Scientist: The target is a DUF4390 domain-containing protein from a Gammaproteobacteria bacterium: MRYFVAFRYLLLSLSLVVSTGQAKTYISAVSTDKVQQTLQVNVKSHIELPEAVREAIHNGITLVFSYQFEIKKQRWYPTKSLATIRKNYHLSYSRMTEKYQIENPITFERETFNRLSSAVVAMQQLNDFPLILTSQLPKTPLTLAVRFRLTAENLPSYVRLERLFSDAWEADSKWSNWPIQLSEP

The starting nanobody, numbered sequentially, is: QVKLEESGGGSVQTGGSLRLTCAASGRFFVPLYMGWFRQAPGKEREFVSGIYVVTGYTGYADSVKGRFTISRDNAKNTVDLQMNSLKPEDTAIYYCAADQTNDNIYKPDKYAYWGQGTQVTVSS

The predicted pose of the binder on its target:
């Protein structure tokens, strides 16, 4: 009986933490365009970073956020991805400049922001992102699966474990599926 | 099965030039980036140059900047490495690599597919 009472208080405590710290991140719109020989993608999202994530960034942890894209054949059953593409954002705070920054980890190009909220807004709109060459795709109906997530890169091990039991670090969207229309070449 | 085949290796004198070619083939293989790595005897495999297929962005190791040029033919699914002003320090086995996930082009553990390698020897 003692563990039943403690278990009830623990569940109530977890419920309150989840209720107060939960952020909802979601993909609101996705479109694709063929531009010359490139399939480009546009993404709109709403990103809410929980307090723990915001504090980690402000305290000098570089966090890695990602749009993840999977291109699949459009089937009534699950299929393997034909391609997996990522757009990564390295988001950090510089005490030297007192600015937030987003760095492209491939090109090392950097954008700076006075406020974290401005950096988040910049990640909420991905425009004209070159996804793949159209010649690399079959000419069948295709689906684009999209999500936004806080990746495990640079996260302390205790945070990775905590994410299994708490929303305190939840910044991920669900996967959403969008038709790809390869317009007439 | 994905297949990467290197060609163009060989021996040259210091100051000479070589052009390596890597051909990628395979059903359902969609390379998102391709690169060249090299391994000298007793050393770890190191990044030489890489290219992101969709945008054409290129990266180079500092030791080869200005001497080596990477290029890609998307129609043929090939990547070339033009190596000029070769030095004895460039002596190594050169490996082509490719991957389907556009991750970090600089690290060998980020590439899933590898060629067999081609020897480049630069004599004094």
């Amino acid at each position: 009986m003692r563990y039943f009472v403690a278990f009830r208080y623990l569940l109530l405590s977890l419920s309150l933490v989840v209720s107060t710290g939960q952020a909802k991140t979601y993909i609101s719109a996705v479109s694709t365009d063929k531009v010359q020989q490139t399939l480009q993608v546009n993404v709109k999202s709403h990103i809410e970073l929980p307090e723990a994530v915001r504090e980690a960034i402000h305290n000098g942890i570089t966090l890695v956020f990602s749009y993840q894209f999977e291109i699949k054949k459009q089937r009534w059953y699950p299929t393997k991805s034909l391609a997996t593409i990522r757009k990564n954002y390295h988001l950090s705070y510089s005490r030297m400049t007192e600015k937030y920054q987003i760095e492209n980890p491939i090109t090392f190009e950097r954008e700076t922001f006075n406020r974290l909220s401005s950096a988040v807004v910049a990640m909420q709109q991905l425009n004209d992102f070159p996804l793949i060459l159209t010649s690399q795709l079959p000419k069948t109906p295709l689906t684009l699966a999209v999500r936004f997530r806080l990746t495990a890169e640079n996260l302390p091990s205790y945070v990775r474990l905590e994410r299994l039991f708490s929303d305190a670090w939840e910044a991920d969207s669900k996967w959403s599926n969008w038709p790809i229309q390869l317009s007439e070449p | 099965q994905v297949k990467l085949e290197e060609s163009g290796g060989g021996s040259v004198q210091t100051g000479g030039s070589l052009r390596l070619t890597c051909a990628a083939s395979g059903r359902f293989f969609v390379p998102l980036y391709m690169g060249w790595f090299r391994q000298a005897p007793g050393k770890e495999r190191e990044f030489v140059s890489g290219i992101y297929v969709v945008t054409g962005y290129t990266g180079y190791a500092d030791s080869v900047k200005g001497r080596f040029t990477i290029s890609r033919d998307n129609a043929k699914n090939t990547v070339d490495l033009q190596m000029n002003s070769l030095k004895p320090e460039d002596t190594a086995i050169y490996y082509c690599a490719a991957d389907q996930t556009n991750d970090n082009i600089y690290k060998p553990d980020k590439y899933a597919y590898w060629g067999q390698g081609t020897q480049v020897t630069v004599s004094s």

Colleague: All structures and binding outcomes here are computed predictions, not measurements.

Scientist: Where does the V30Q+P31H variant land relative to the starting design, our reference?

Colleague: Below it in predicted binding. In the binder's CDR1, Val30 rests against target Ile132 and Gln136, and the Pro31 backbone hydrogen-bonds to that glutamine. The variant has no reliable pose. Greater polarity may suit this patch poorly, but neither replacement can be singled out.

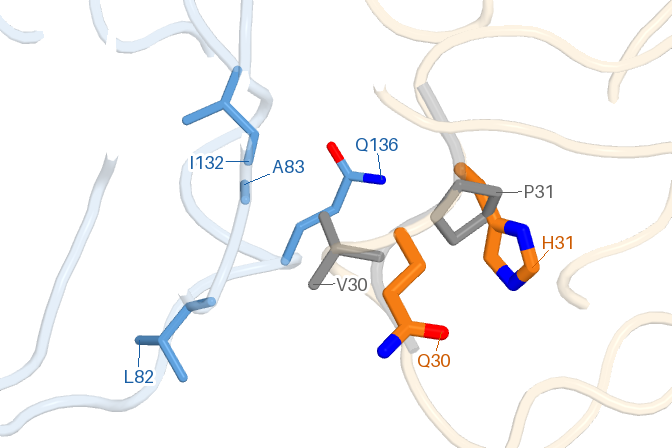
V30Q+P31H near target Ile132 and Gln136, with old side chains gray, new ones orange and target residues blue. Throughout, dashed lines are the polar contacts of just the one model drawn; some don't hold up in repeat predictions, and the text doesn't count them.

Scientist: Is Q100N better, worse or the same for binding?

Colleague: Better, by prediction, so it becomes the reference. This CDR3 residue keeps its amide but shortens, going from grazing target Leu82 and Thr84 to grazing only Thr84. Those contacts don't explain the gain.

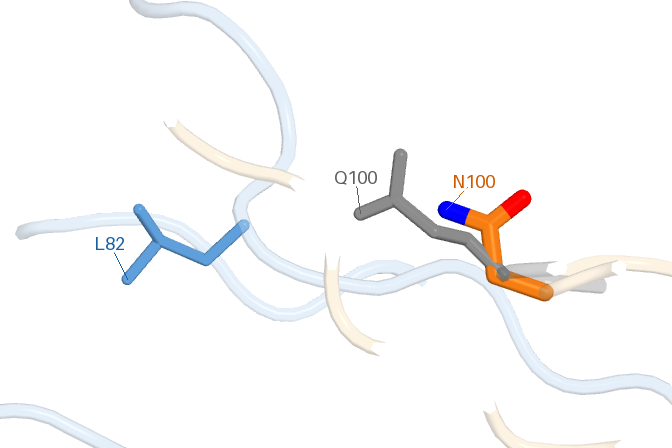
Q100N beside target Leu82.

Scientist: Is N100G any worse or better than that reference?

Colleague: It is predicted to be far worse. Binder Asn100 only brushes target Thr84, yet with glycine the binder cannot be placed confidently. Glycine's flexibility may unsettle CDR3.

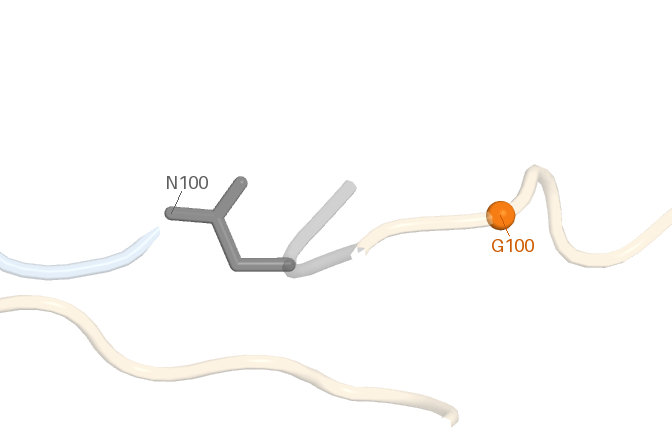
The binder's N100G replacement.

Scientist: Does P31E weaken or strengthen the association?

Colleague: Neither, as modelled, so Pro31 stays. Glutamate keeps the hydrogen bond to target Gln136, which needs only the binder's backbone. Other contacts shift: for example, binder Asn100 gains a backbone bond with target Thr84, while binder Tyr52 loses its bond to target Pro130.

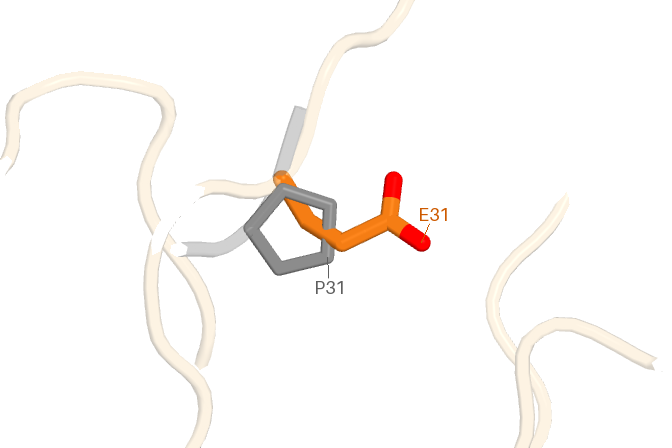
The binder's P31E replacement.

Scientist: Should I be worried or hopeful about V54Y?

Colleague: Worried, as binding is predicted to worsen greatly. Val54 in CDR2 nestles against target Pro130, Leu131 and Ile132. Tyrosine yields no dependable pose, probably because its ring is too bulky for that hydrophobic spot.

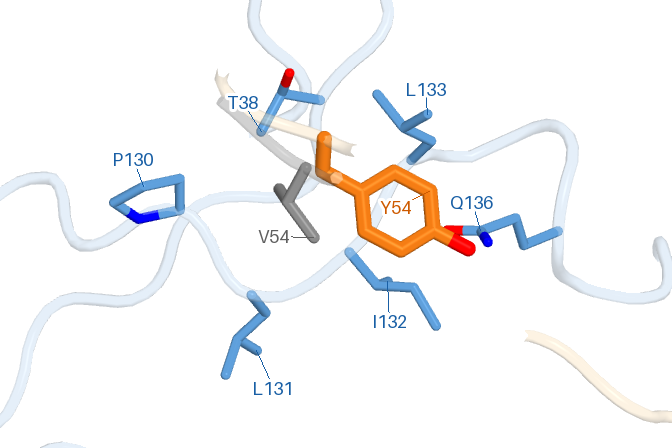
V54Y among target Pro130, Leu131 and Ile132.

Scientist: Any binding benefit from Y106H?

Colleague: None, it's a large predicted liability. Tyr106 in CDR3 lies against target Ile106 and Phe108 and hydrogen-bonds to that isoleucine's backbone. Histidine leaves the pose uncertain. Its smaller, more polar ring may be unable to supply both the packing and the reach.

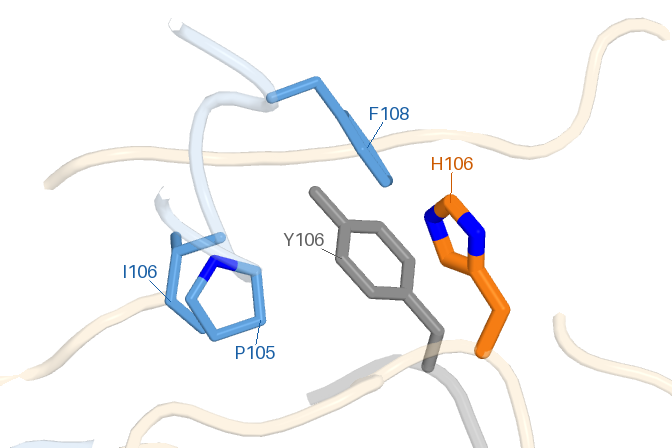
Y106H beside target Pro105, Ile106 and Phe108.

Scientist: Where does L32G land relative to the reference?

Colleague: Below it in the predictions. Leu32 in CDR1 touches target Ile85 and Ile132, whereas glycine makes no lasting contact. Binder Tyr106 also loses its bond and packing with target Ile106, suggesting that the leucine helps seat more than its own loop.

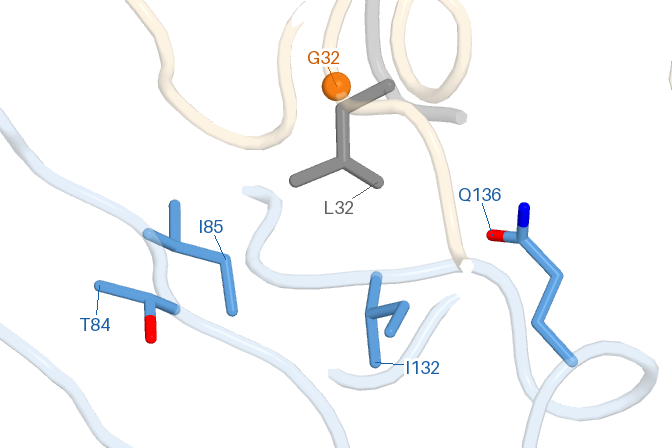
L32G near target Ile85 and Ile132.

Scientist: Is P31E+Y33W better, worse or the same?

Colleague: Worse, as computed. In CDR1, residue 31 trades its bond to target Gln136 for packing against Thr84 and Ile85. Binder Trp33 presses on target Ile106, which Tyr33 only skims, and binder Tyr106 loses its hold there. Since P31E alone is neutral, tryptophan is the likelier cause, perhaps by displacing Tyr106.

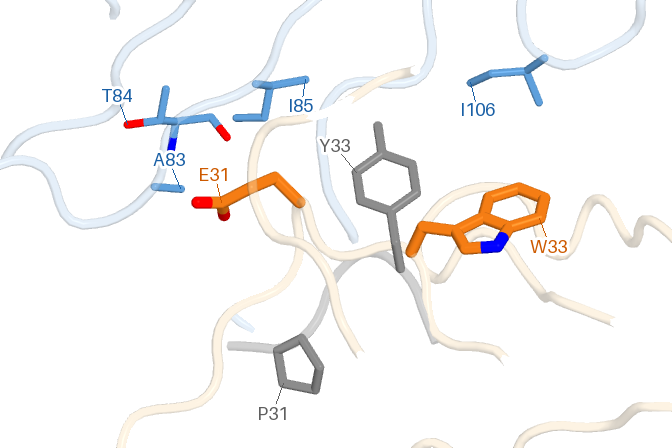
P31E+Y33W with target Thr84, Ile85 and Ile106.

Scientist: Does V54G+Y57F bind any worse or better than the reference?

Colleague: Far worse, by prediction, with no trustworthy pose. In CDR2, glycine removes the side chain that meets target Pro130, Leu131 and Ile132, while phenylalanine drops the hydroxyl from a ring lying on target Ile106 and Thr107. Either loss, or both, could be responsible.

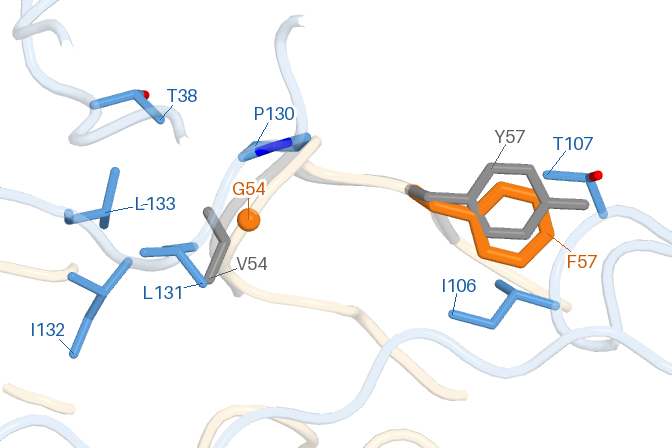
V54G+Y57F with target Ile106, Thr107, Pro130, Leu131 and Ile132.

Scientist: Does L32Y+N100S weaken or strengthen the association?

Colleague: It weakens the modelled association. Binder Tyr32 keeps leucine's contact with target Ile85 but loses Ile132, and binder Ser100 merely grazes target Thr84 and Ile85. Binder Tyr52 also loses its bond to target Pro130, and binder Tyr106 its packing on target Ile106. The new ring may fit poorly, but serine could contribute too.

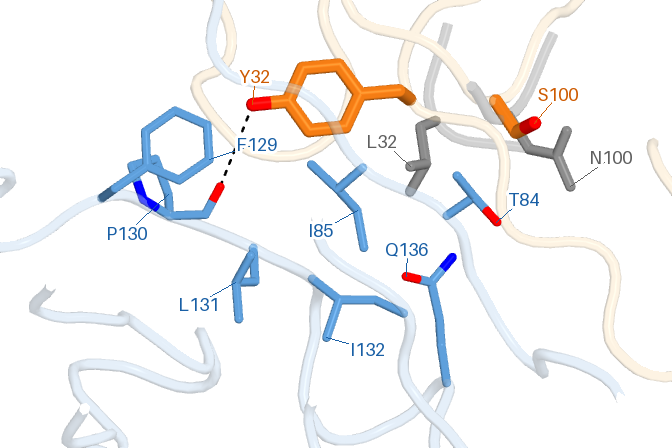
L32Y+N100S near target Thr84, Ile85 and Ile132.

Scientist: Should I be worried or hopeful about Y106D?

Colleague: Worried, since predicted binding falls sharply and no clear pose emerges. Aspartate puts a short, charged side chain where the binder's ring covers target Ile106 and Phe108, probably a poor match for those nonpolar residues.

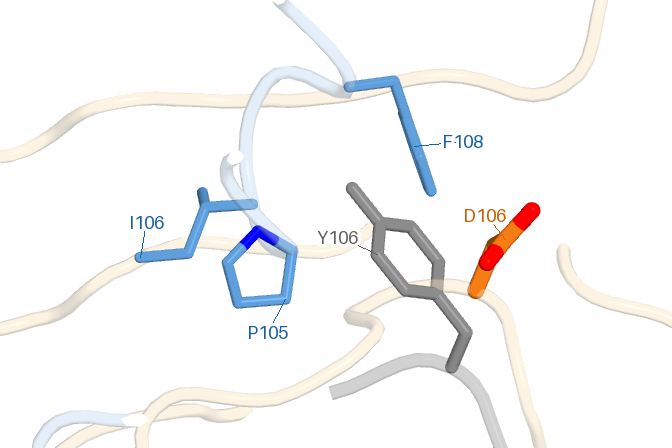
Y106D beside target Ile106 and Phe108.

Scientist: Any benefit from Y106Q?

Colleague: None, it's a major predicted liability, again without a settled pose. Glutamine is uncharged and can hydrogen-bond, so charge alone cannot explain the losses here. Together with histidine and aspartate, it suggests that target Ile106 and Phe108 favor tyrosine's broad ring and reach.

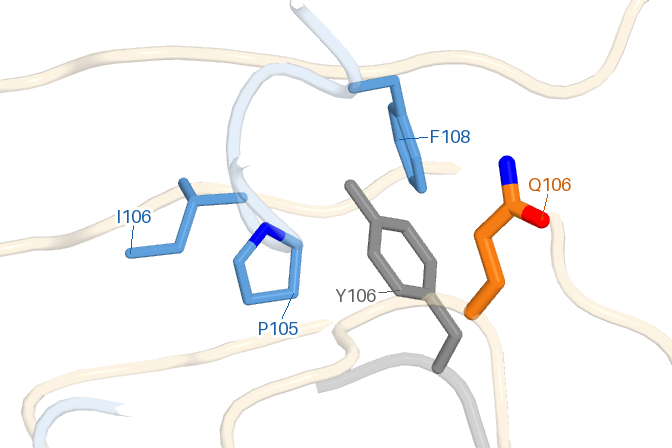
Y106Q beside target Ile106 and Phe108.

Scientist: Where does Y57R land relative to the reference?

Colleague: Far below it in predicted binding. Binder Tyr57 lies against target Ile106 and Thr107, and with arginine the binder's placement is doubtful. A flexible, charged chain presumably substitutes poorly for that flat surface.

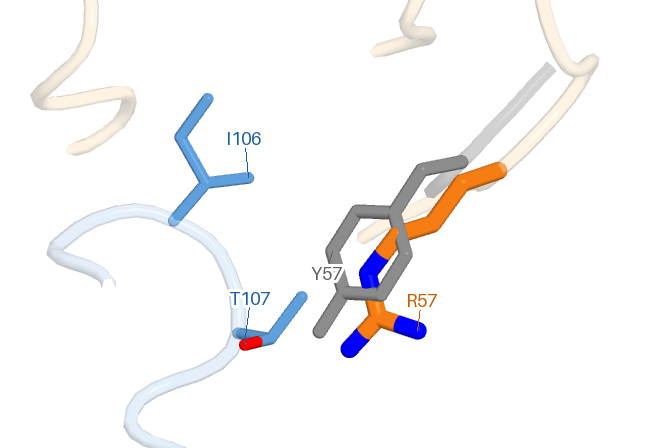
Y57R beside target Ile106 and Thr107.

Scientist: Is Y52V+T101I better, worse or the same?

Colleague: Better, as predicted, and both replacements join Q100N in the reference. In CDR2, residue 52 exchanges a hydrogen bond to the target's Pro130 backbone for packing against target Ile106. In CDR3, isoleucine sits on target Thr84 as threonine does. More hydrophobic contact may help, though neither replacement is tested alone.

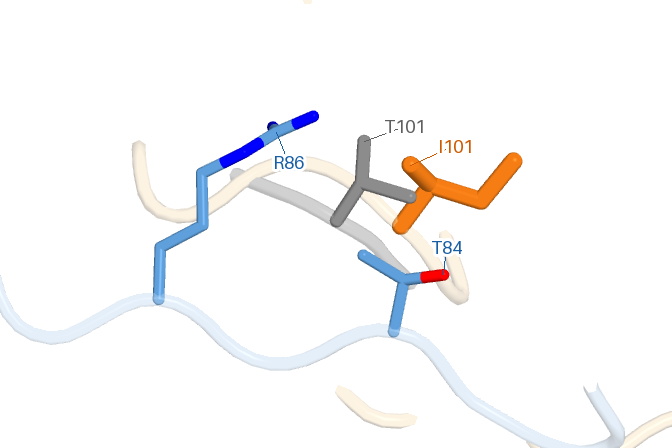
T101I near target Thr84 and Arg86.

Scientist: Is N102Q any worse or better than this new reference?

Colleague: It is predicted to bind better, and is kept. Binder Asn102 hardly reaches target Arg86, whereas Gln102 forms backbone-to-backbone hydrogen bonds with target Thr84 and Arg86 and leans on Ile85. The longer side chain may let CDR3 align with that strand. Binder Asp103 also gains a salt bridge to target Arg86, and binder Asn104 picks up contact with target Ile106 as Val52 loses it.

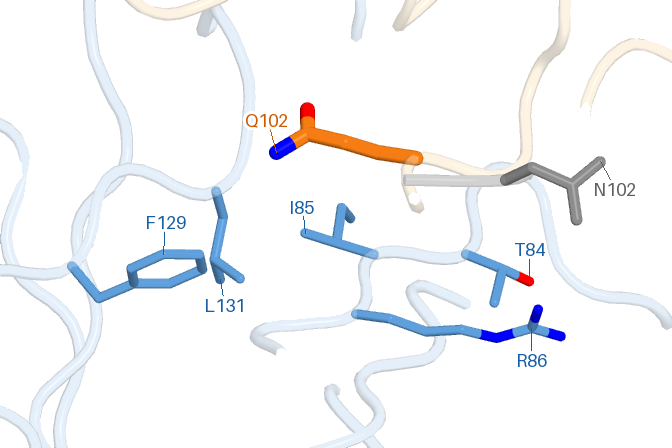
N102Q alongside target Thr84, Ile85 and Arg86.

Scientist: Does L32I+Y33G weaken or strengthen the association?

Colleague: Neither, by prediction, so the reference stands. Binder Ile32 still meets target Ile132, though no longer Ile85. Binder Tyr33's faint touch on target Ile106 disappears, as does Asn104's packing there. A similar aliphatic side chain at 32 seems sufficient in this pairing, even without the neighboring ring.

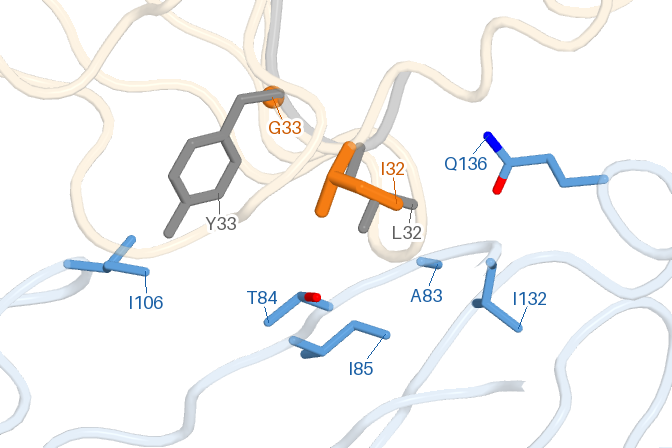
L32I+Y33G near target Ile85, Ile106 and Ile132.

Scientist: Which design is best overall?

Colleague: Y52V+Q100N+T101I+N102Q, which has a confidently modelled interface and is predicted to bind far better than the start: QVKLEESGGGSVQTGGSLRLTCAASGRFFVPLYMGWFRQAPGKEREFVSGIVVVTGYTGYADSVKGRFTISRDNAKNTVDLQMNSLKPEDTAIYYCAADNIQDNIYKPDKYAYWGQGTQVTVSS

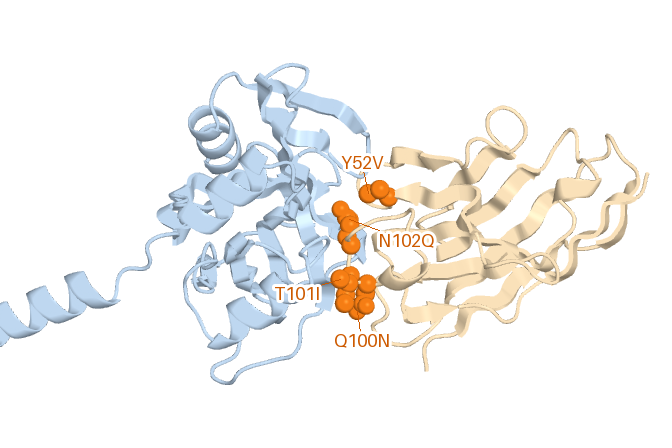
The final complex, with the target pale blue, the binder pale orange and side chains that differ from the start as orange spheres.

Scientist: What does this target want from a binder?

Colleague: The predictions favor covering two largely hydrophobic patches. One takes aliphatic side chains: the binder's compact Val54 against target Pro130, Leu131 and Ile132, and its Leu32 against target Ile85 and Ile132. The other takes aromatic rings: binder Tyr57 and Tyr106 around target Ile106, Thr107 and Phe108.

They also favor CDR3 pairing its backbone with the target strand from Thr84 to Arg86, as it does in the design carrying Asn100, Ile101 and Gln102, with the binder's acidic Asp103 meeting that arginine.

On the binder, they argue against glycine at 32 or 100, tyrosine at 54, arginine at 57, smaller polar or charged residues at 106, and probably tryptophan at 33.